Target: 1,4-dihydroxy-2-naphthoyl-CoA hydrolase, a bacterial enzyme: MENFRFSIPYTVRVADINYGGHVSNAAVLSFFQDARIAYLGHLGDFSELDIGGCGIILPEAQVRYLAEMFLGQQLEIGVRVSELRNSSFIMSYRIERGGAAVAEGTTSLVAFDYQSRRPVRLPGPFRRAVTAFEGF
Starting binder, a 92-residue minibinder: MRRLKKIIVKTRKEDADGNVADDEFPLSPEDGNLDAVVEVFKRLYDADVDGENPLTVEMLAEIADLSQPGPDPNGRPTTLSIHLDLEWEDEN

Predicted complex (target, then binder):
Amino acid sequence: MENFRFSIPYTVRVADINYGGHVSNAAVLSFFQDARIAYLGHLGDFSELDIGGCGIILPEAQVRYLAEMFLGQQLEIGVRVSELRNSSFIMSYRIERGGAAVAEGTTSLVAFDYQSRRPVRLPGPFRRAVTAFEGF
Amino acid sequence: MRRLKKIIVKTRKEDADGNVADDEFPLSPEDGNLDAVVEVFKRLYDADVDGENPLTVEMLAEIADLSQPGPDPNGRPTTLSIHLDLEWEDEN
Repeated sequence: MENFRFSIPYTVRVADINYGGHVSNAAVLSFFQDARIAYLGHLGDFSELDIGGCGIILPEAQVRYLAEMFLGQQLEIGVRVSELRNSSFIMSYRIERGGAAVAEGTTSLVAFDYQSRRPVRLPGPFRRAVTAFEGF
Repeated sequence: MRRLKKIIVKTRKEDADGNVADDEFPLSPEDGNLDAVVEVFKRLYDADVDGENPLTVEMLAEIADLSQPGPDPNGRPTTLSIHLDLEWEDEN
């Protein structure tokens, strides 16, 4: 997938389908989450709960819905970090079906200390792993 | 210790014709209605009170399902942007 060094396969399941017979708007964000979890694990010993001594929160998402998706379709979900900031980062997503884009999006993520409930600086090991993987 | 006070939900929707709609609405623990988004907020609030991880991905997903239209039946792109402004307060 162009501009994405990492992707996961996904097959649309019955739980993803709304009453109208296609993938729900919410399910697309769940697809992004699946890819994000896999990406963090691929970088190292990272998860949504621990990026090297702190967690994350997700205050913002954007989704561009390009085509309807249906039960049993095989998708490829690309994910990357597109921007690193001091206490936050942006992840970008692209979902393809047979090489054609069916959804795109971004999430903004903030490094966060769950006990103090305050943003914190991105941990150095996480920043280095992202920088090395993405080629910044 | 800080405690989650409210969430201000901000959305921007662009439909297939290029029309843009911006909305903003607050959610707080005092809301008495049974809307699906209020129920998700109450679960997020309960997780914060219990000191658990307040992952907001479920809130974003629920708002996305309530934010019609989604994909255009004729295959033209639509866009949804969701921003959650989380307000905490310090306990006295």
Everything here, structures and outcomes alike, is computed: binding is predicted in silico from a model's interface score, and nothing has been measured.

Q: The first step tries M1Y+D48Y+L55F on the starting binder. M1, at the chain's start, only grazes the target's R117. D48, in a loop, forms a salt bridge and a backbone H-bond with R117. L55, on helix 2, lightly touches E48, L49 and I56. What happens?

A: The trio is inferior by the score, so the starting binder remains the current lead. Y1 and Y48 now lie against R117, and F55 reaches I57 and L58, but the D48 salt bridge is gone and R2 loses most of its hold on R117. Probably aromatic contact does not repay the lost charge pairing.

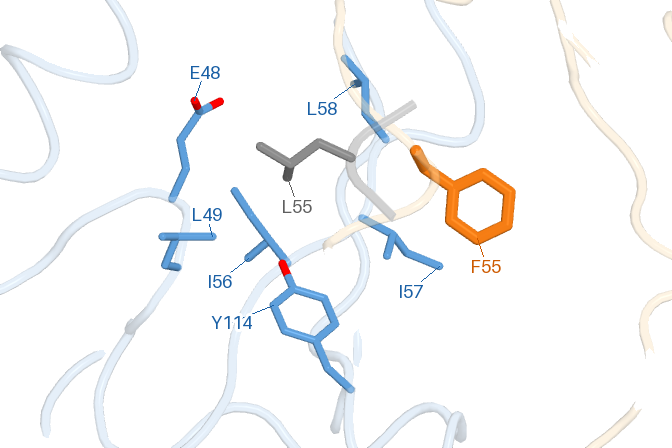
L55F on the binder, old side chain gray and new one orange, near target residues I56, I57 and L58 in blue. These views use one predicted model apiece and draw its polar contacts as dashes; the text goes by what most predictions agree on, which may be fewer bonds.

Q: Next comes R2V+R3S+L80V. R2, on strand 1, H-bonds to the backbone of the target's R117 and lies along R117 and R118, despite sharing their charge. R3 just brushes R117. L80, on strand 3, pairs backbone to backbone with V63. Does the interface hold?

A: This step is predicted to be strongly damaging, and the lead stays put. V2 and S3 make only glancing contacts, while V80 keeps its pairing and gains Y65. The D48 salt bridge and the A64 contacts with N25 also disappear. A likely factor is that valine cannot replace arginine's side-chain H-bond.

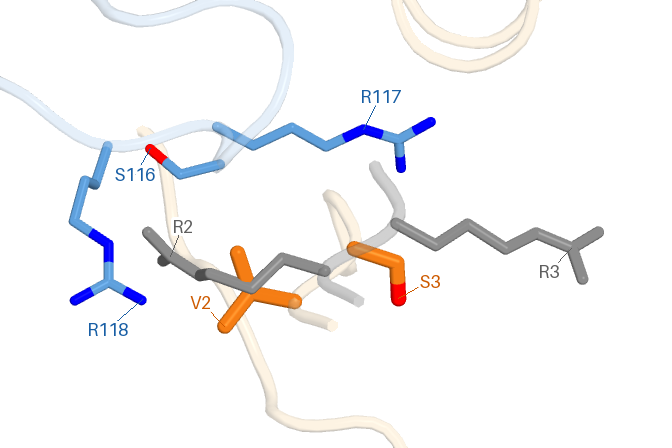
R2V and R3S on the binder, beside target residues S116, R117 and R118.

Q: What if R2 becomes polar but uncharged, in R2N+T78L+S81Y? R2 has the contacts just described. On strand 3, T78 pairs through its backbone with the target's Y65, and S81 H-bonds to Q62.

A: Affinity is expected to fall sharply, and the lead is unchanged. N2 keeps only a backbone H-bond to R117. L78 still pairs with Y65, and Y81 switches to E60. N53 loses its H-bond to Y114, and D90 its salt bridge with R118. Asparagine is probably too short to replace arginine's reach, though the other replacements may contribute.

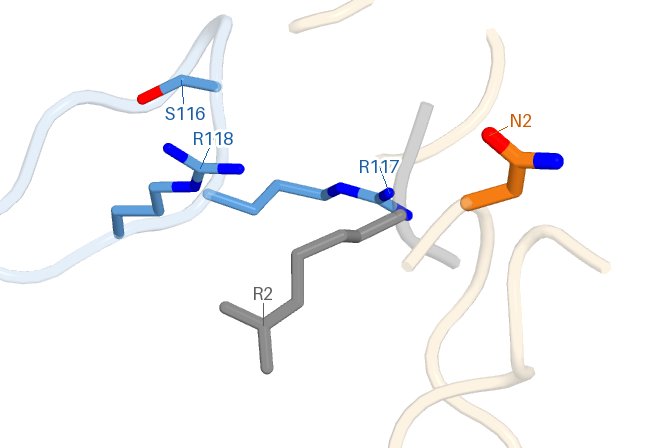
R2N on the binder, with target residues S116, R117 and R118.

Q: The next step is D48Y+P73E+L80A. D48 holds R117 by charge and backbone, P73 sits in a loop just touching the target's E68, and L80 pairs with V63 along strand 3. Can the binder spare them?

A: By the score it is far inferior, and the lead stands. The model no longer settles on a reliable placement, so no new contacts can be read. Losing the negative charge at 48 may hurt, as may placing a new one near E68, but the step cannot separate them.

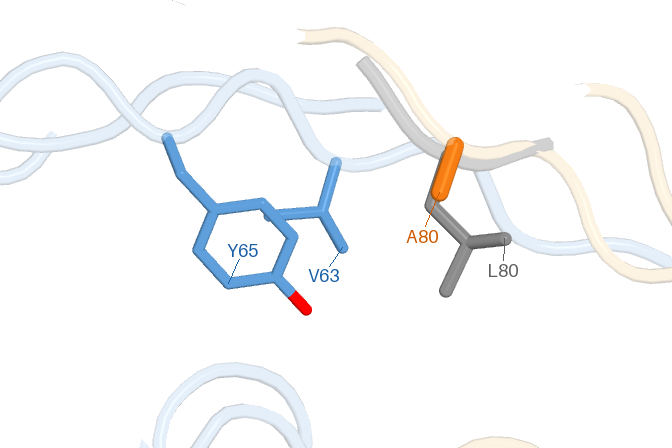
L80A on the binder, near target residues V63 and Y65.

Q: Now N53Q+T56I+L86F. On helix 2, N53 touches the target's L49 and H-bonds to Y114, while T56 H-bonds to the backbone of L58. L86, on strand 3, has no lasting contact. Better or worse?

A: The set is predicted to be advantageous and becomes the current lead. Q53 H-bonds to E48 and rests on I56, I57 and L58 receive I56, and F86 covers P59. E52 takes over the salt bridge with R117 that D48 gives up. Added nonpolar surface beside I57, L58 and P59 is a plausible reason, but the three are not tested apart.

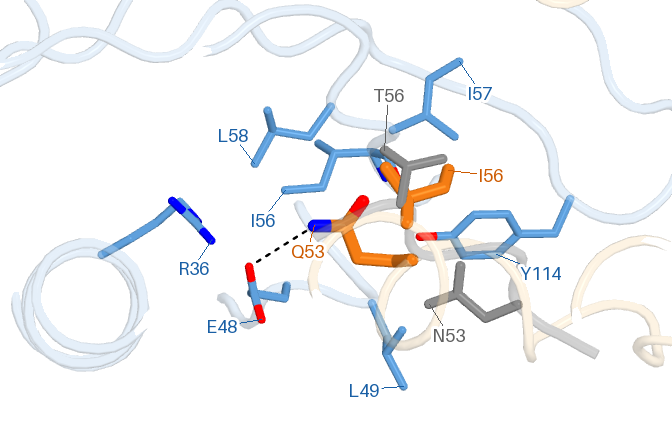
N53Q and T56I on the binder, around target residues E48, I56, I57 and L58.

Q: Do larger side chains help further, in R2Y+A64W+T79L? R2 grips R117 and R118, A64 on helix 2 sits against the target's N25, and T79 on strand 3 touches Q62.

A: They are predicted to be highly damaging, and the lead from the previous step is kept. The pose is too uncertain to interpret, so contacts cannot explain the result. One possibility is that tryptophan is too bulky where alanine sat close to N25.

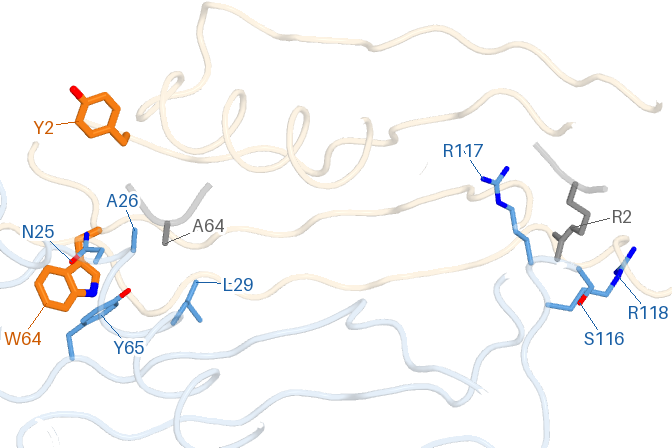
R2Y and A64W on the binder, with target residues N25, A26, R117 and R118.

Q: L4I+L60A is a quieter step. L4, on strand 1, skims the target's R117, and L60, on helix 2, presses on L58. How much does trimming matter?

A: A great deal: affinity is expected to drop steeply, and the lead does not change. Neither new residue keeps a steady contact, and R2 loses its side-chain hold on R117 and R118. Y45 and Q68 pick up contacts with R117 and N25 without rescuing the design. Alanine probably leaves L58 short of nonpolar cover.

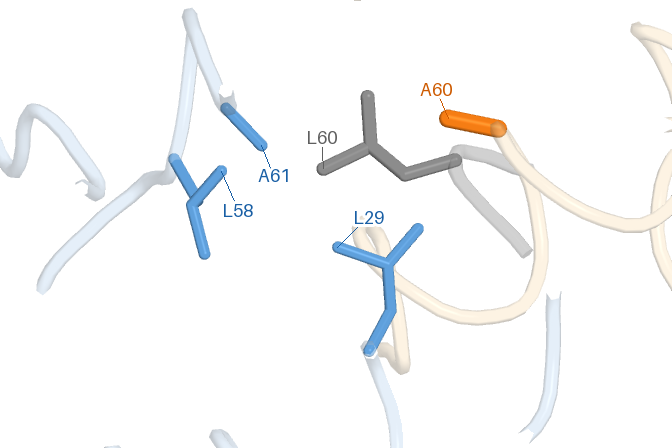
L60A on the binder, facing target residues L29, L58 and A61.

Q: L4E+D50W+P69N follows. L4 skims R117, D50 lightly touches the target's L49 and Y114 from its loop, and P69, in another loop, rests on N25 and Y65. Is this an improvement?

A: No, it is much inferior by the score, and the lead is retained. W50 lies on R117, but E4 finds no steady partner, N69 only grazes N25, and R2 loses its contacts with R117. K5 also moves near R117, bringing like charges together. That repulsion may contribute, but no single replacement can be blamed.

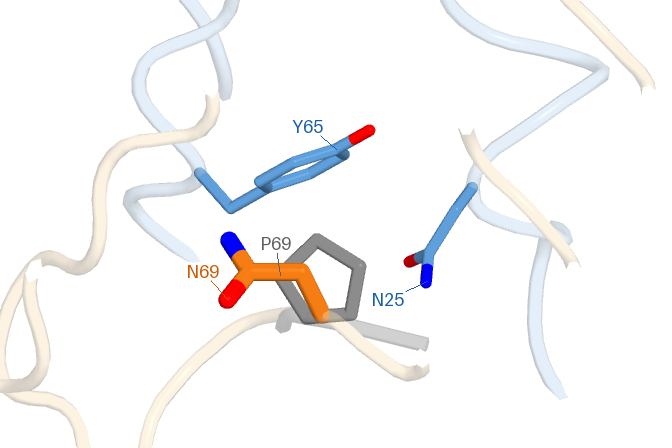
P69N on the binder, beside target residues N25 and Y65.

Q: Next, A47S+V49L+F86V. In the loop before helix 2, A47 gives a backbone H-bond to the target's R117 and V49 touches Y114 and Q115. F86 sits on P59. Are these small changes harmless?

A: They are predicted to be severely damaging, so the lead holds. S47 and V86 have no steady contact, and L49 shifts to R117. E52 loses its salt bridge with R117, and Q53 its H-bond to E48. Valine is smaller than phenylalanine and probably cannot cover P59, though the loop replacements may matter as much.

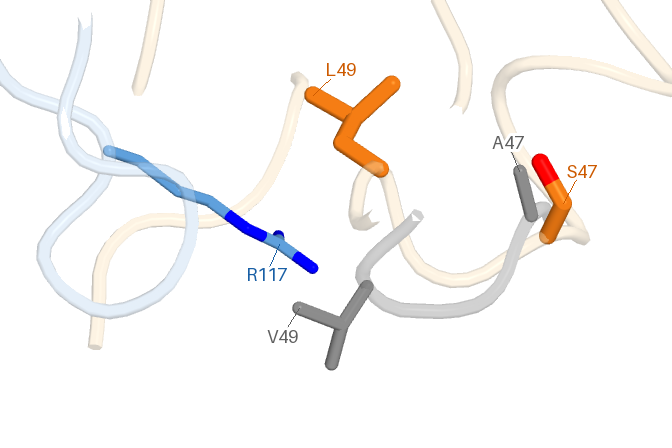
A47S and V49L on the binder, near target residue R117.

Q: What do three positive charges do, in E52R+Q53R+P69R? E52 forms a salt bridge with the target's R117, Q53 H-bonds to E48 and lies on I56, and P69 rests on N25 and Y65.

A: Affinity is expected to be greatly reduced, and the lead survives. R53 gains a salt bridge with D34, but R52 has no steady contact and R69 only brushes N25. Swapping a negative charge for a positive one near R117 is a likely cost, one that the D34 pairing does not offset.

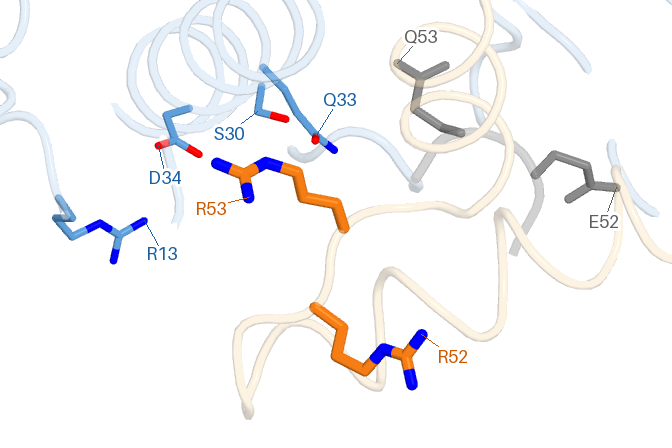
E52R and Q53R on the binder, around target residues R13, Q33 and D34.

Q: G51N+S81L comes next. G51, in the loop before helix 2, has no lasting contact, and S81, on strand 3, H-bonds to the target's Q62. Is that H-bond worth keeping?

A: The pair is superior by the score and becomes the new lead, even without it. N51 H-bonds to the backbone of L49 and lies by Y114, while L81 covers E60 and Q62. H83 also gains an H-bond to E60. The extra contact area probably helps, but credit cannot be divided between the two.

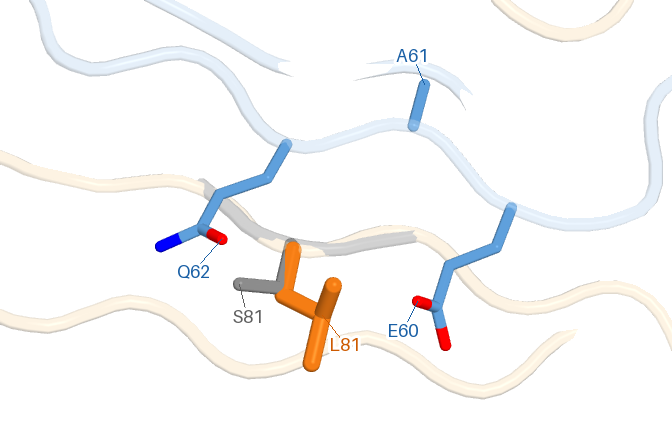
S81L on the binder, across from target residues E60, A61 and Q62.

Q: With leucine at 81, can charge do more? The step is T79I+L81K. T79 touches the target's Q62, and L81 lies over E60 and Q62.

A: The pair is predicted to be tolerated, with no real change, so the lead is not replaced. I79 adds contact with R64, and K81 keeps L81's neighbors while forming a salt bridge with E60. The contacts look richer, and they do not explain why the prediction fails to improve.

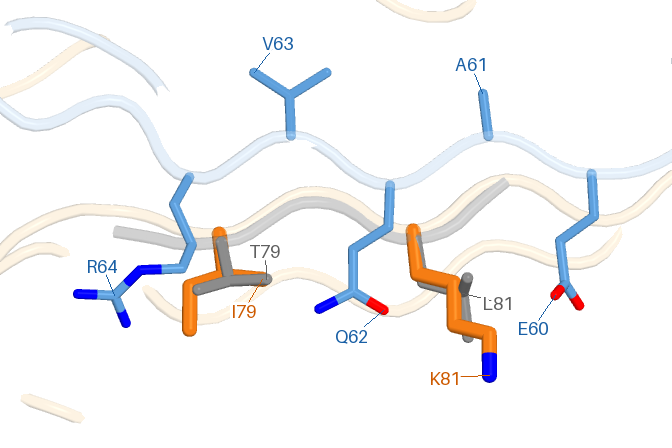
T79I and L81K on the binder, with target residues E60, Q62 and R64.

Q: Q53F+L81H+L84I is next. Q53 H-bonds to E48 and to the backbone of L58, L81 covers E60 and Q62, and L84, on strand 3, pairs with the target's P59 and rests on it. Does an aromatic suit helix 2?

A: Here the combination is expected to reduce affinity, and the lead remains. F53 spreads over I56, I57, L58 and L109, but gives up both H-bonds. H81 keeps E60 and loses Q62, and I84 keeps only its backbone pairing. Phenylalanine probably cannot satisfy the polar groups that glutamine did.

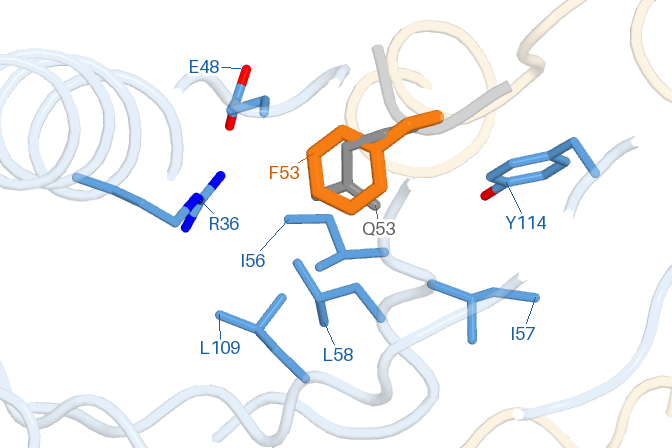
Q53F on the binder, near target residues E48, I56, I57, L58 and L109.

Q: How does R2N+I56Q+I82P fare? R2 H-bonds to the backbone of R117, I56 sits on the target's I57 and L58, and I82 pairs with A61 through the backbone in the middle of strand 3.

A: Very poorly: it is far inferior by the score, and the lead is untouched. No dependable pose emerges, so there are no new contacts to weigh. Proline fits badly within a paired strand, which may be one cause among three.

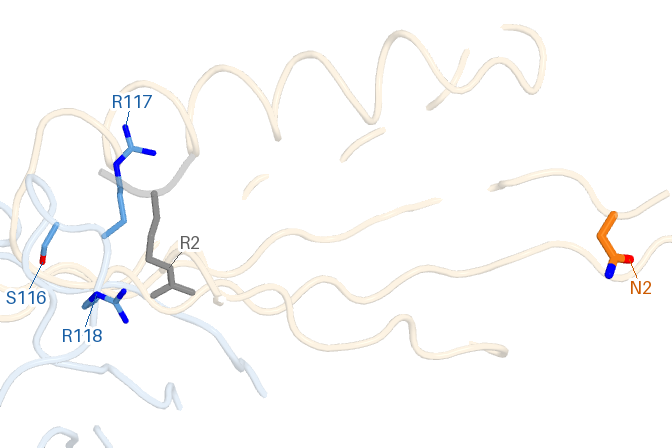
R2N on the binder, with target residues S116, R117 and R118.

Q: D65N+P71R+H83V changes the end of helix 2, a loop and strand 3. D65 H-bonds to the backbone of the target's A26, P71 touches H22 and E68, and H83 H-bonds to E60. What is the effect?

A: Essentially none, so the replacements count as tolerated and the lead stays. R71 gains a salt bridge with E68 and an H-bond to N25, and V83 rests on E60. Meanwhile N65 only grazes A26, and P69 loses N25 and Y65. Gains and losses may roughly cancel.

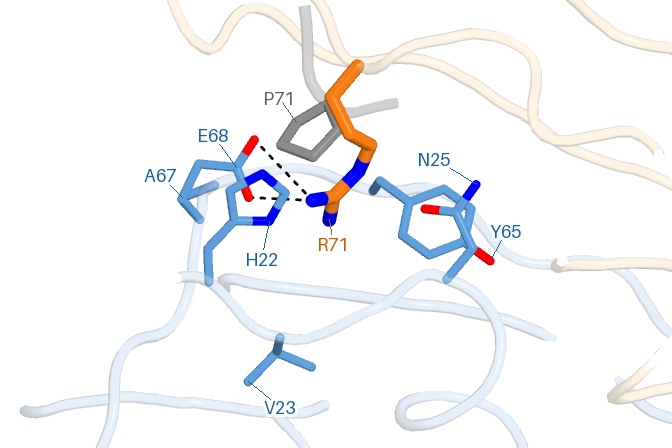
P71R on the binder, among target residues H22, N25, Y65 and E68.

Q: The last step is D65I+P69V+L81M. D65 H-bonds to the backbone of A26, P69 rests on the target's N25 and Y65, and L81 covers E60 and Q62. Is the D65 H-bond needed?

A: Apparently not: the set is predicted to be advantageous and takes the lead. I65 still lies on A26, V69 gains a backbone H-bond to N25 while keeping Y65, and M81 holds the same neighbors as L81. A nonpolar residue may simply suit A26 better, but the three replacements arrive together.

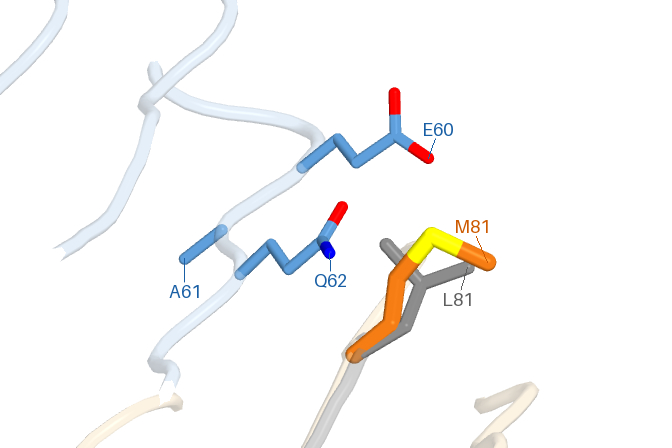
L81M on the binder, over target residues E60, A61 and Q62.

That lead is the best design overall, and it is predicted to be far superior to the starting binder: MRRLKKIIVKTRKEDADGNVADDEFPLSPEDGNLDAVVEVFKRLYDADVDNEQPLIVEMLAEIAILSQVGPDPNGRPTTLMIHLDFEWEDEN

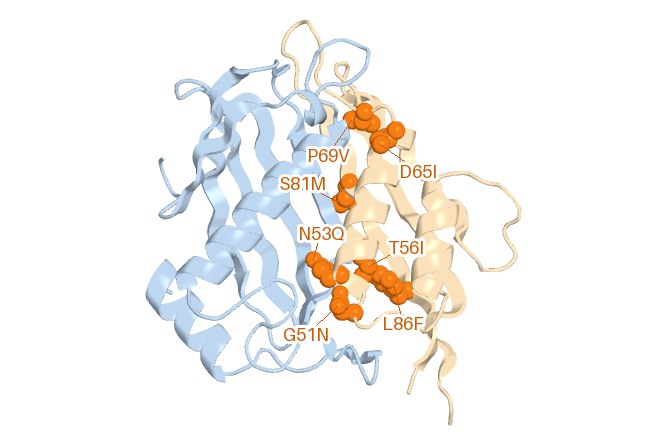
The whole final complex, target pale blue and binder pale orange, with side chains that differ from the start as orange spheres.

Q: What does this target want from a binder?

A: The predictions favor keeping arginine at position 2, where it holds R117 and R118; every set that replaces it scores far worse, though always alongside other changes. They also favor a negative charge facing R117, from D48 at first and E52 later. Helix 2 seems to want an uncharged polar residue at 53, glutamine above all, and nonpolar ones at 56 and 60, against I57 and L58. Position 65 accepts asparagine, and isoleucine appears in the best design. Strand 3 should keep its backbone pairing with P59, A61, V63 and Y65, with a long nonpolar side chain at 81, where lysine is also tolerated, and phenylalanine at 86 over P59. At 69, proline or valine looks safer than asparagine or arginine. Best avoided are added positive charge near R117, small residues at 60 and 86, and proline within strand 3. Most of these lessons come from grouped replacements, so they are leads to test one at a time.